Our starting design is a minibinder of 83 residues, a small protein that sets one helix and one edge strand against its target. The target is the cyclic-phosphate processing receiver domain-containing protein from Uabimicrobium amorphum. Every structure and every ranking here comes from computation; nothing has been tested at the bench, so real binding remains unknown.

Target sequence: MKETMTKILRILIVEDLPERQQQICNMYKEHAWVTTTISTHAIRLVNAYDFDLIHLDYNLAEQTTGLEVAECLAKSRNAQTQVVIHSMNPDGAKKMSQLIVNVEVIPISKLLKKDIYTKRLKEQLKKEQVNWNYVFKGYM

Starting design: MTVTEEAVPENPEDMFLAAMDFLERLARSKRSDEKRIRLKFRDEDGEPVGVATLERDEDSRAWQIYLKLVGDDHGIIVNAPYR

The predicted pose of the binder on its target:
Amino acid sequence: MKETMTKILRILIVEDLPERQQQICNMYKEHAWVTTTISTHAIRLVNAYDFDLIHLDYNLAEQTTGLEVAECLAKSRNAQTQVVIHSMNPDGAKKMSQLIVNVEVIPISKLLKKDIYTKRLKEQLKKEQVNWNYVFKGYM
Amino acid sequence: MTVTEEAVPENPEDMFLAAMDFLERLARSKRSDEKRIRLKFRDEDGEPVGVATLERDEDSRAWQIYLKLVGDDHGIIVNAPYR
């Protein structure tokens, strides 16, 4: 078999809708990922583990929100972790983005519209470090 | 296959650590052909506190792991690729 190994990312996906979870997981199917549906689980995870990437929605289960997660991120071991806010709620996305150091807001409909992000990620995985600004940079 | 874990988890990440450690040990030993593994977690009094269900998916070459504490309505799903 191949001697060269593709880097396996650790990805947290905070999303309560199963269809959206699956869509985001499909972007990262060769990587290690963890899904959660409520803020308390997400908060515990970001305090306990280093992730390479976090996908964060605003509206979560049990009437919890991603804002609670965003508020905890800055104090966690994931304070510098790249976040993609995929929420379709523009006010919620704005509130969360103001609290997160390394963030891109890409509504899920835009995130999934083209495979540009996964193509950019595959390019970056051949390097020693992923340039997240390049991967999730907007397009015209 | 069912295994009782000695650790007393207080949260889902404790169970996640145990599940990942178990998979690492399994990979180092002679492999079992088991496709489904259940890790049971108990407190000091022997009462159940959580379960991790590990299912091997050969198509994706990964373990799918479902973690749930007793009393939680929501579980955590983990995908753990293997070499």
């Amino acid at each position: 078999m191949k001697e060269t190994m593709t880097k396996i990312l650790r990805i947290l996906i905070v999303e309560d809708l199963p269809e959206r979870q699956q869509q985001i997981c499909n972007m990262y199917k060769e990587h290690a990922w963890v899904t959660t549906t409520i803020s308390t689980h997400a908060i515990r995870l970001v305090n306990a583990y280093d992730f390479d990437l976090i996908h964060l929605d605003y509206n979560l289960a049990e009437q919890t929100t991603g804002l609670e997660v965003a508020e905890c991120l800055a104090k966690s071991r994931n304070a510098q972790t790249q976040v993609v806010i995929h929420s379709m709620n523009p006010d919620g996305a704005k509130k969360m983005s103001q609290l997160i150091v390394n963030v891109e807001v890409i509504p899920i409909s835009k995130l999934l519209k083209k495979d540009i992000y996964t193509k950019r990620l595959k390019e970056q995985l051949k390097k020693e470090q992923v340039n997240w600004n390049y991967v999730f940079k907007g397009y015209m | 296959m069912t295994v009782t874990e000695e650790a007393v988890p207080e949260n889902p990440e404790d169970m996640f650590l145990a599940a990942m450690d178990f998979l690492e040990r399994l990979a180092r030993s002679k492999r079992s052909d088991e496709k489904r593994i259940r890790l049971k977690f108990r407190d000091e009094d022997g009462e159940p506190v959580g379960v991790a269900t590990l299912e091997r998916d050969e198509d994706s070459r990964a373990w799918q792991i479902y973690l749930k504490l007793v009393g939680d309505d929501h579980g955590i799903i983990v995908n753990a690729p293997y070499r």

The binder's strand 5 lies beside the target's strand of Ala32 to Thr36. There the binder's Ile77 and Asn79 pair backbone to backbone with the target's Thr35 and Trp33, and Val78 packs on Val34. At the start of helix 1, Pro12, Glu13 and Phe16 meet the target's His41, Arg44, Ala48 and Tyr49. The loop before strand 5 brings Asp72 and His74 to hydrogen-bond with the target, Asp72 to His41 and His74 to Thr37 and Glu62. As each mutation is introduced, try to guess its outcome before reading on.

The first mutant combines phenylalanine 16 to leucine, alanine 27 to glycine and isoleucine 77 to threonine. Phe16 packs on the target's Tyr49, Ala27 touches nothing on the target, and Ile77 packs on Trp33 while its backbone pairs with Thr35. The mutant is a better predicted binder and becomes the working design. Leu16 still packs on Tyr49, and Thr77 keeps the backbone pairing but not the packing on Trp33. These contacts do not explain the gain, and the three mutations cannot be separated.

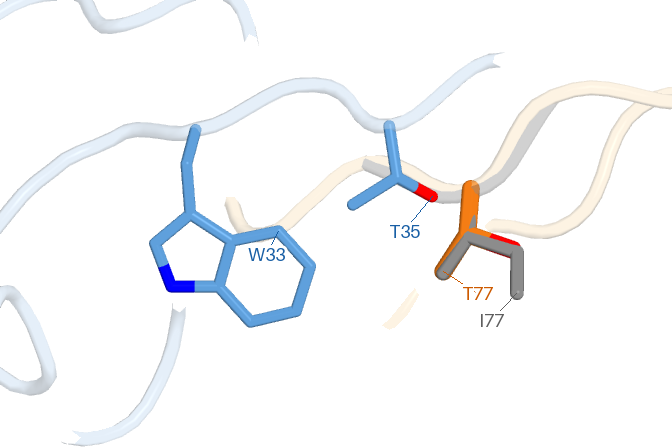
Isoleucine 77 to threonine, old side chain in gray and new one in orange, with the target's Trp33 and Thr35 in blue. The close-ups each come from a single predicted structure, whose polar contacts are dashed; some don't hold up in repeat predictions, and the text doesn't count them.

Next come leucine 16 to lysine and aspartate 73 to threonine. Leu16 packs on the target's Tyr49, while Asp73 sits near Glu62, a residue of the same charge. This mutant is a far poorer predicted binder, so the working design stands. Lys16 now lies near the target's Arg44, and the binder's Asn11 and Pro12 lose their packing on Arg44 and His41. Two positive charges close together are a likely part of the problem, although Thr73 changed at the same time.

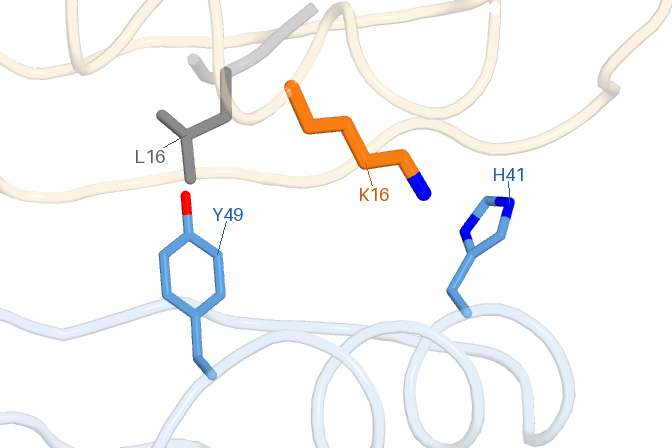
Leucine 16 to lysine, with the target's His41 and Tyr49.

Now strand 5 takes isoleucine 76 to tyrosine and asparagine 79 to isoleucine. Ile76 packs on the target's His41. Asn79 packs on Trp33, pairs with its backbone, and uses its side chain to hydrogen-bond to the backbone of His31. The prediction falls a long way: a far poorer binder, not carried forward. The model cannot place the mutant reliably, so there are no new contacts to interpret. Tyrosine's extra bulk at 76 may be hard to fit, but the pair was tested together.

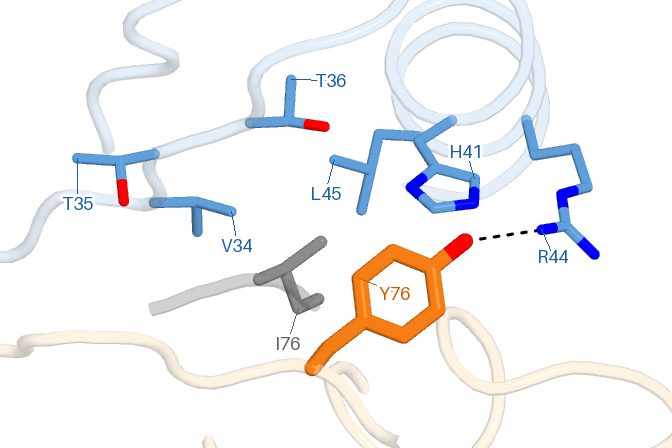
Isoleucine 76 to tyrosine, with the target's Val34, Thr35, Thr36, His41, Arg44 and Leu45.

The following mutant carries leucine 17 to alanine and leucine 69 to phenylalanine. Leu17 only grazes the target's Tyr49, and Leu69 has no steady contact with the target. Together they give a better predicted binder, which is the new working design. Neither new residue touches the target steadily, but Glu13 now packs on Ala48 and Thr77 on Trp33. How the two mutations bring this about is not visible in the contacts.

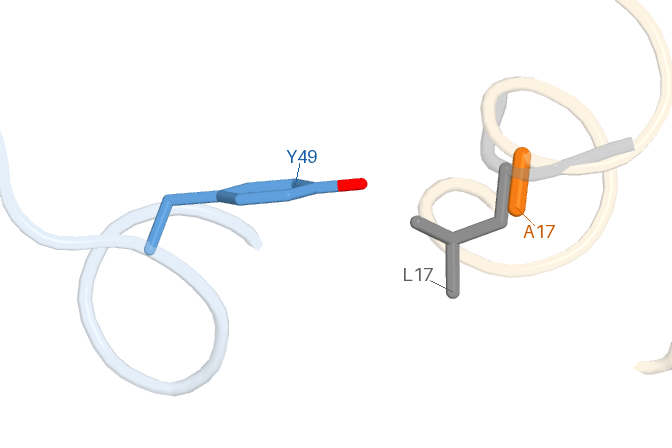
Leucine 17 to alanine, with the target's Tyr49.

Three mutations follow: proline 12 to glutamine, histidine 74 to asparagine and asparagine 79 to phenylalanine. Pro12 packs on the target's His41; His74 hydrogen-bonds to Thr37 and Glu62 and packs on Ile38; Asn79 has the Trp33 and His31 contacts already described. The result is a far poorer predicted binder, and the working design is kept. Again the model gives no dependable placement. Asparagine is smaller than histidine and may not replace its contacts, but any of the three could be at fault.

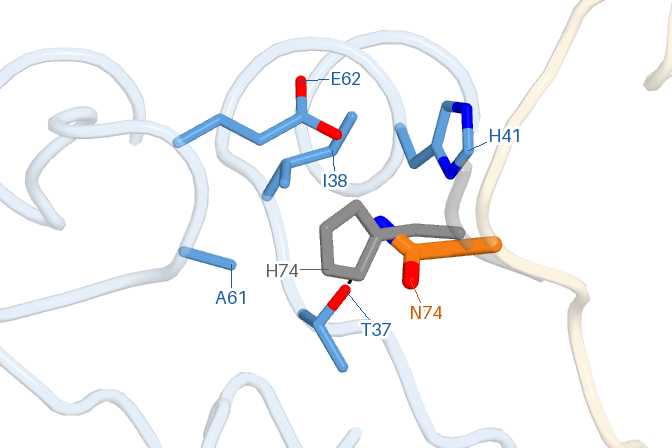
Histidine 74 to asparagine, with the target's Thr37, Ile38, His41, Ala61 and Glu62.

What about leucine 16 to tryptophan, aspartate 72 to glutamate and isoleucine 76 to leucine? Leu16 packs on the target's Tyr49, Asp72 hydrogen-bonds to His41, and Ile76 packs on Thr36 and His41. This is a poorer predicted binder and is set aside. Yet there are new contacts: Trp16 packs on His41 and Arg44, Glu72 keeps its hydrogen bond and adds a salt bridge with Arg44, and Leu76 also reaches Leu45. Against that, Asn11 loses Arg44, and Glu13 loses both its salt bridge with Arg44 and its packing on Ala48. The large tryptophan may be crowding its neighbors.

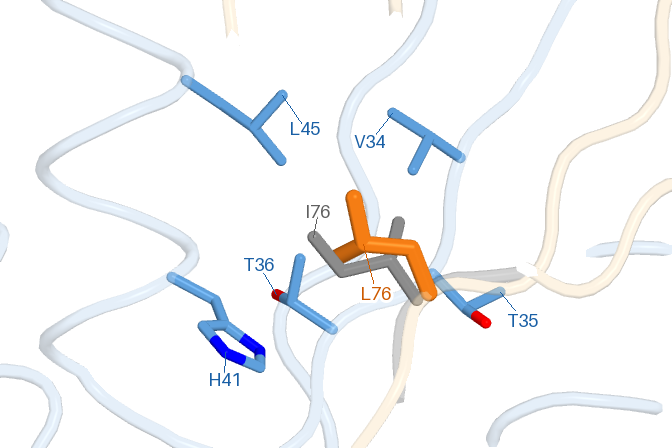
Isoleucine 76 to leucine, with the target's Val34, Thr35, Thr36, His41 and Leu45.

Proline 81 to lysine is tried alone. Pro81, late in strand 5, packs on the target's His31 and Ala32. The mutant is a poorer predicted binder, and the working design does not change. Lys81 actually touches more, packing on Ile8, Glu30, His31 and Ala32 and hydrogen-bonding to the backbone of Lys29. Meanwhile Thr77 no longer packs on Trp33, and Asn79 loses its bond to the backbone of His31. Perhaps a long, flexible lysine costs more here than its extra contacts return.

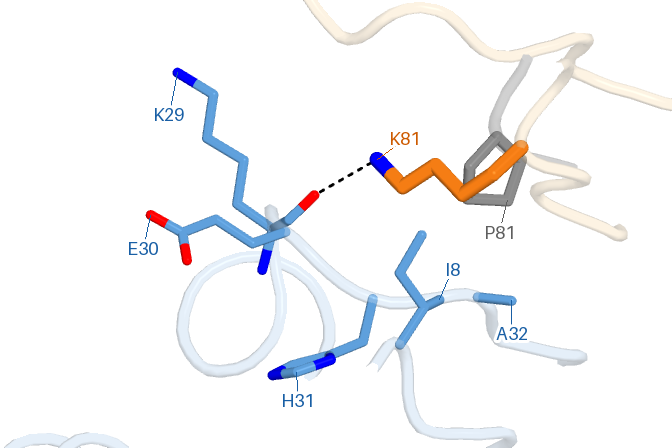
Proline 81 to lysine, with the target's Ile8, Lys29, Glu30, His31 and Ala32.

Back on helix 1, glutamate 13 to lysine joins leucine 16 to serine. Glu13 forms a salt bridge with the target's Arg44, packs on Ala48 and Tyr49, and hydrogen-bonds to Tyr49 through its backbone. Leu16 packs on Tyr49. By prediction this is a far poorer binder, and it is dropped. The whole pose shifts: Lys13 has no steady contact, and Ser16 only grazes Arg44 and Leu45. Met20 picks up Tyr49, but Asn11 loses Arg44 and Thr77 loses Trp33. Lysine shares arginine's positive charge, which probably counts against it, though serine's part remains unknown.

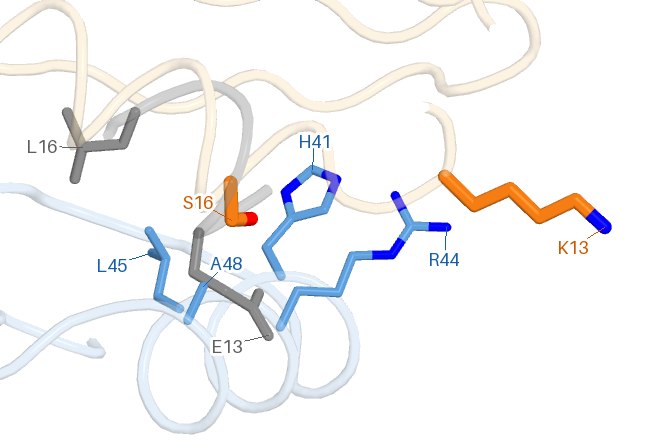
Glutamate 13 to lysine and leucine 16 to serine, the old binder laid onto the new pose, with the target's His41, Arg44, Leu45 and Ala48.

The next mutant has glutamine 64 to leucine, threonine 77 to aspartate and proline 81 to leucine. Gln64 grazes the target's Trp33, Thr77 packs on that same tryptophan and pairs with the backbone of Thr35, and Pro81 packs on His31 and Ala32. It turns out a far poorer predicted binder, leaving the working design in place. No reliable pose is available. Aspartate would put a negative charge where Thr77 meets an aromatic ring, a plausible cost, but the mutations are not separated.

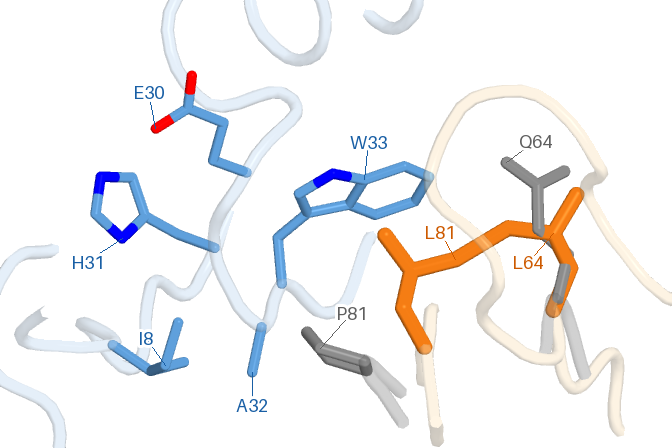
Proline 81 to leucine and glutamine 64 to leucine, the variant laid onto the earlier design's pose, with the target's Ile8, Glu30, His31, Ala32 and Trp33.

Asparagine 79 to serine now stands alone. Asn79 packs on the target's Trp33, pairs with its backbone, and hydrogen-bonds through its side chain to the backbone of His31. The mutant is a better predicted binder and becomes the working design. Ser79 keeps the pairing and the packing but gives up the bond to His31, so that bond seems dispensable in the model. A smaller side chain that is still polar may simply suit this place.

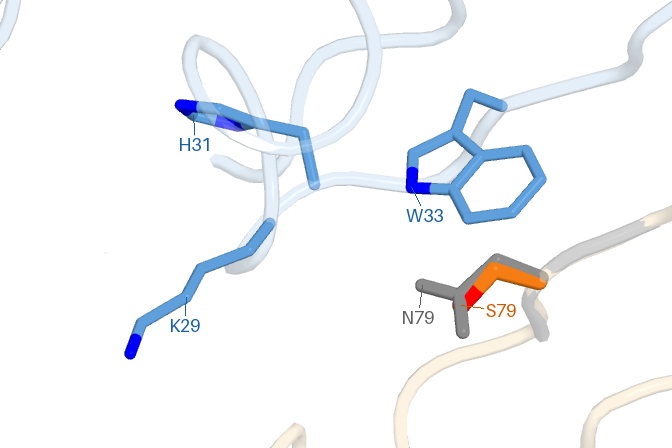
Asparagine 79 to serine, with the target's Lys29, His31 and Trp33.

Two more mutations arrive together: methionine 20 to leucine and glutamine 64 to arginine. Met20 has no steady contact with the target, and Gln64 grazes Trp33. Once more the prediction improves to a better binder, and both mutations are carried forward. Leu20 still touches nothing steadily, whereas Arg64 now packs on Trp33. A longer, positively charged side chain can lie well against an aromatic ring, which may help, but Leu20 could also contribute.

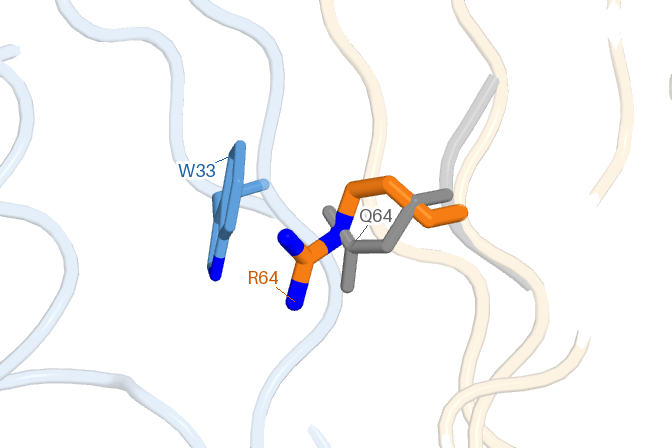
Glutamine 64 to arginine, with the target's Trp33.

Valine 78 to methionine is a test in the middle of strand 5, where Val78 packs on the target's Val34. The mutant is a far poorer predicted binder, so valine stays. Met78 still packs on Val34; the changes appear on the helix. Leu16 gains Arg44, and Leu20 gains Leu45 and Tyr49, while Pro12 loses His41 and Arg44 and Glu13 loses its packing on Arg44. The longer methionine may disturb how the helix settles.

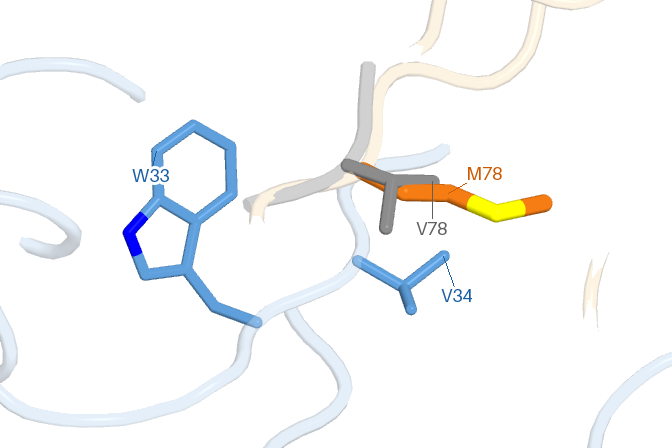
Valine 78 to methionine, with the target's Trp33 and Val34.

The same mutation returns alongside isoleucine 76 to valine. Ile76 packs on the target's Thr36 and His41, and Val78 on Val34. This pair too makes a far poorer predicted binder and is not kept. Val76 holds His41 but loses Thr36, Met78 still packs on Val34, Pro12 loses His41, and Glu13 loses its salt bridge with Arg44. Since methionine 78 alone does similar harm, the share due to Val76 cannot be read here.

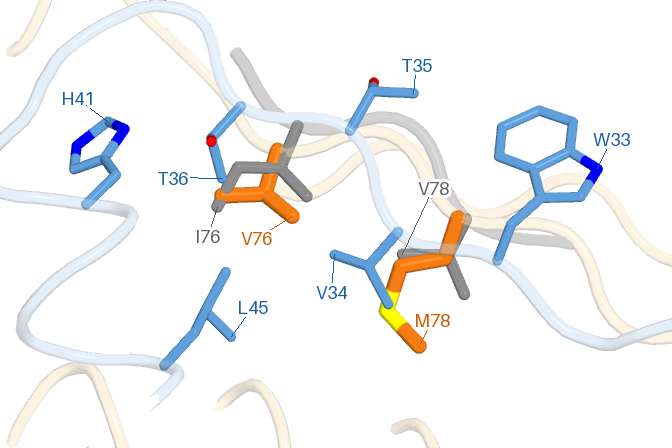
Isoleucine 76 to valine and valine 78 to methionine, with the target's Trp33, Val34, Thr35, Thr36, His41 and Leu45.

Proline 12 to tryptophan alters the first turn of helix 1, where Pro12 packs on the target's His41 and Arg44. The outcome is a far poorer predicted binder, and the working design holds. Trp12 packs on the same two residues. Elsewhere, Glu13 gains Tyr49, Ser60 gains Lys29 and Ile76 gains Val34, but Glu13 loses its packing on Arg44, Ala17 its backbone hydrogen bond to Tyr49, and Phe69 its packing on His41. The much larger ring system probably pushes its surroundings out of place.

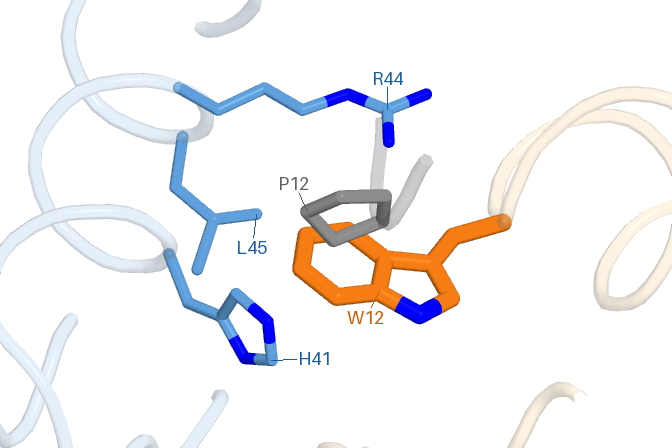
Proline 12 to tryptophan, with the target's His41, Arg44 and Leu45.

Next, isoleucine 65 to glycine is paired with arginine 83 to glutamine. Ile65 has no steady contact with the target, and Arg83 grazes Met5. The mutant is nevertheless a far poorer predicted binder, and neither mutation is kept. Gly65 and Gln83 touch nothing steadily. Leu16 gains Leu45, and Leu20 gains Val34 and Tyr49, but Pro12 loses His41 and Arg44, and Glu13 its salt bridge with Arg44. Glycine removes a greasy side chain from strand 4, which may weaken the binder's own fold.

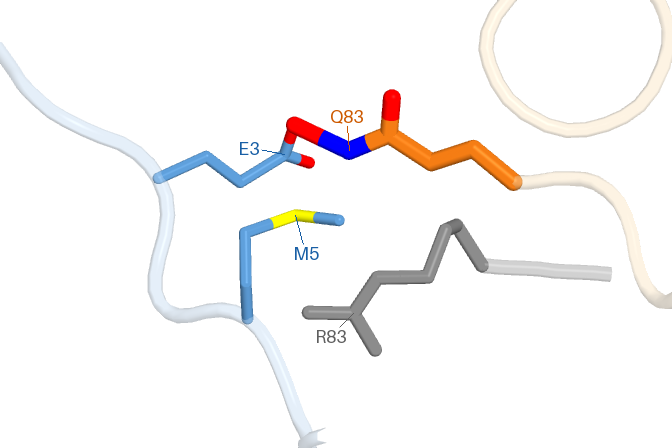
Arginine 83 to glutamine, the old binder laid onto the new pose, with the target's Glu3 and Met5.

Alanine 7 to valine now comes with valine 78 to methionine. Ala7, in the loop before the helix, has no steady contact with the target; Val78 packs on Val34. Another far poorer predicted binder results, and the working design remains. Val7 makes no steady contact, and Met78 still packs on Val34. Leu16 and Ile76 gain Leu45, and Leu20 gains Tyr49, while Pro12 loses His41 and Arg44 and Glu13 its salt bridge with Arg44. Methionine 78 is enough to account for the fall, so position 7 teaches little.

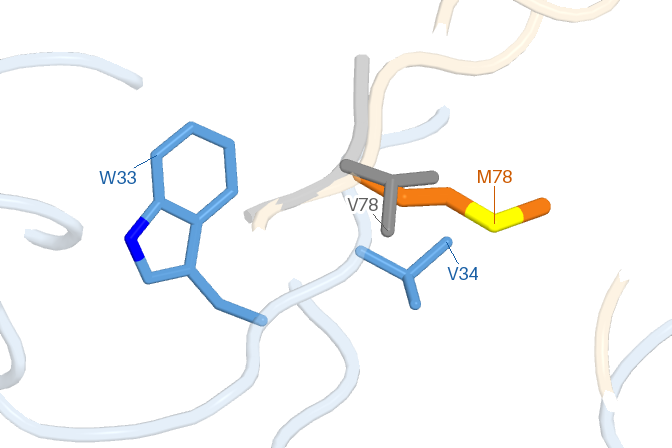
Valine 78 to methionine, with the target's Trp33 and Val34.

Aspartate 21 to arginine is combined with isoleucine 76 to valine. Asp21, on helix 1, has no steady contact with the target, and Ile76 packs on Thr36 and His41. The prediction is of a far poorer binder, and the pair is discarded. Arg21 also makes no steady contact, Val76 keeps only His41, and Glu13 gains Tyr49. The lost packing on Thr36 may matter, but it is not clear whether it accounts for the whole drop.

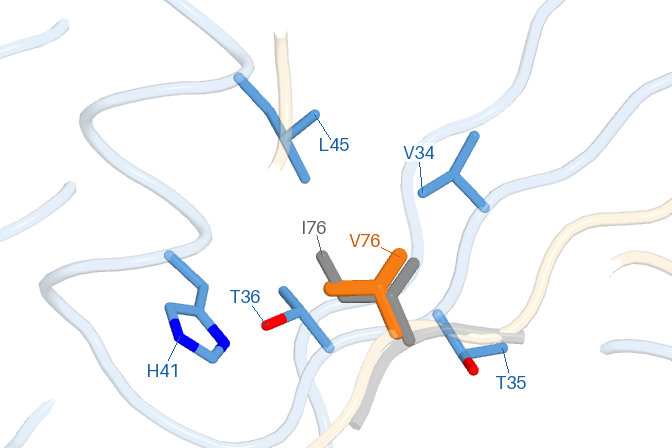
Isoleucine 76 to valine, with the target's Val34, Thr35, Thr36, His41 and Leu45.

Isoleucine 76 to valine is then tested by itself, with the same starting contacts to the target's Thr36 and His41. Alone it is a poorer predicted binder, though not a far poorer one, and isoleucine stays. Val76 again keeps only His41, Ala17 loses its backbone hydrogen bond to Tyr49, and Phe69 loses its packing on His41. Valine is smaller than isoleucine and probably fills the space less well. By comparison, adding arginine 21 goes with a further predicted loss.

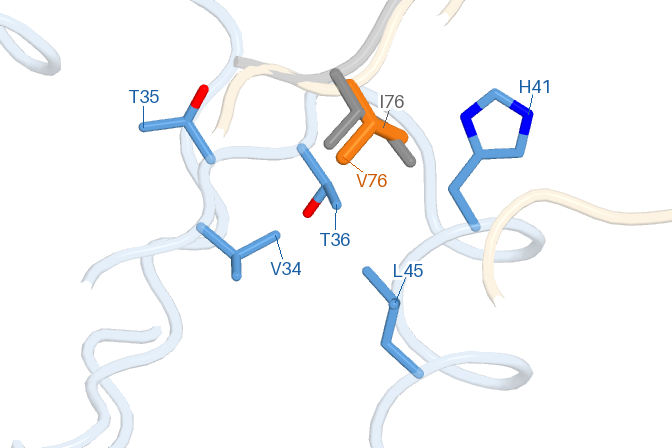
Isoleucine 76 to valine, with the target's Val34, Thr35, Thr36, His41 and Leu45.

The last mutant joins isoleucine 76 to valine, valine 78 to methionine and arginine 83 to glutamine. Ile76 packs on the target's Thr36 and His41, Val78 on Val34, and Arg83 grazes Met5. It is a far poorer predicted binder, and the working design is unchanged. Val76 and Met78 keep the packing of the residues they replace, while Gln83 has no steady contact. Pro12 loses His41 and Arg44, and Glu13 its packing on Arg44. Methionine 78 alone also costs these helix contacts, so it is the likeliest common cause.

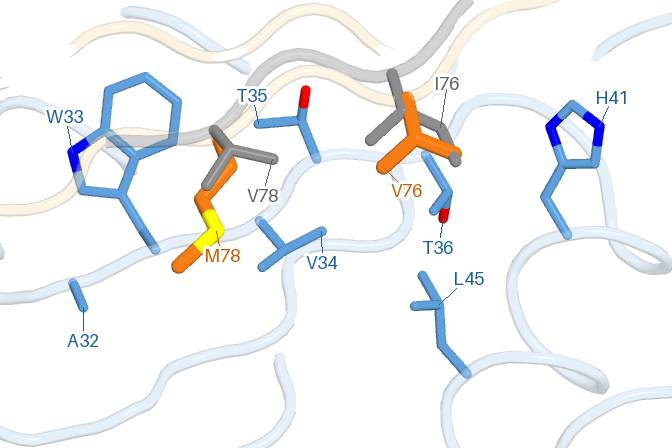
Isoleucine 76 to valine and valine 78 to methionine, with the target's Ala32, Trp33, Val34, Thr35, Thr36, His41 and Leu45.

The best design overall is therefore the one that gained leucine 20 and arginine 64. It also carries leucine 16, alanine 17, glycine 27, phenylalanine 69, threonine 77 and serine 79, and it is a far better predicted binder than the starting design.

Final design: MTVTEEAVPENPEDMLAAALDFLERLGRSKRSDEKRIRLKFRDEDGEPVGVATLERDEDSRAWRIYLKFVGDDHGITVSAPYR

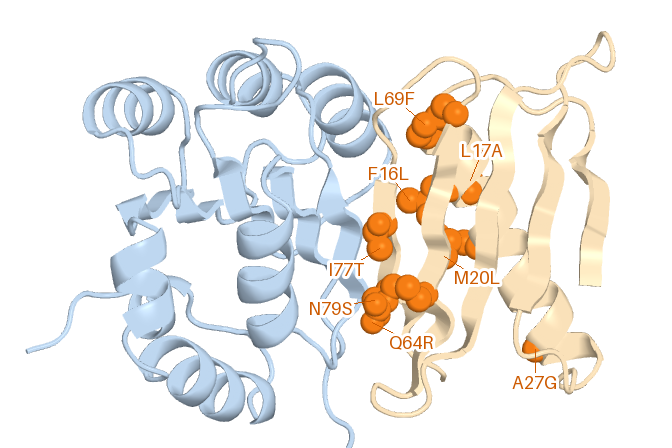
The whole final complex, target in pale blue and binder in pale orange, with the side chains that differ from the start as orange spheres.

What does this target want from a binder? The predictions favor an edge strand that pairs with the target's Trp33 and Thr35. Within it, position 76 favors isoleucine: valine alone is predicted to be poorer, and leucine and tyrosine appear only in combinations that lose. Position 78 needs the compact, greasy valine on Val34, and methionine is the clearest thing to avoid. Position 79 favors a small polar serine, while position 77 does well with threonine. Proline suits position 81 better than lysine does. Arginine 64, beside Trp33, belongs to an improved pair but is not proven alone.

On the helix, the predictions favor proline at 12, not tryptophan, and a medium-sized greasy residue at 16, facing Tyr49. Glutamate 13 suits the positively charged Arg44, and the lysines tried at 13 and 16 both appear in far poorer mutants, though never alone. In the loop, Asp72 and His74 are worth keeping for their hydrogen bonds, with the caution that their replacements were tested only in groups. Finally, more contacts do not guarantee a better prediction, as lysine 81 shows, and residues that never touch the target can still matter.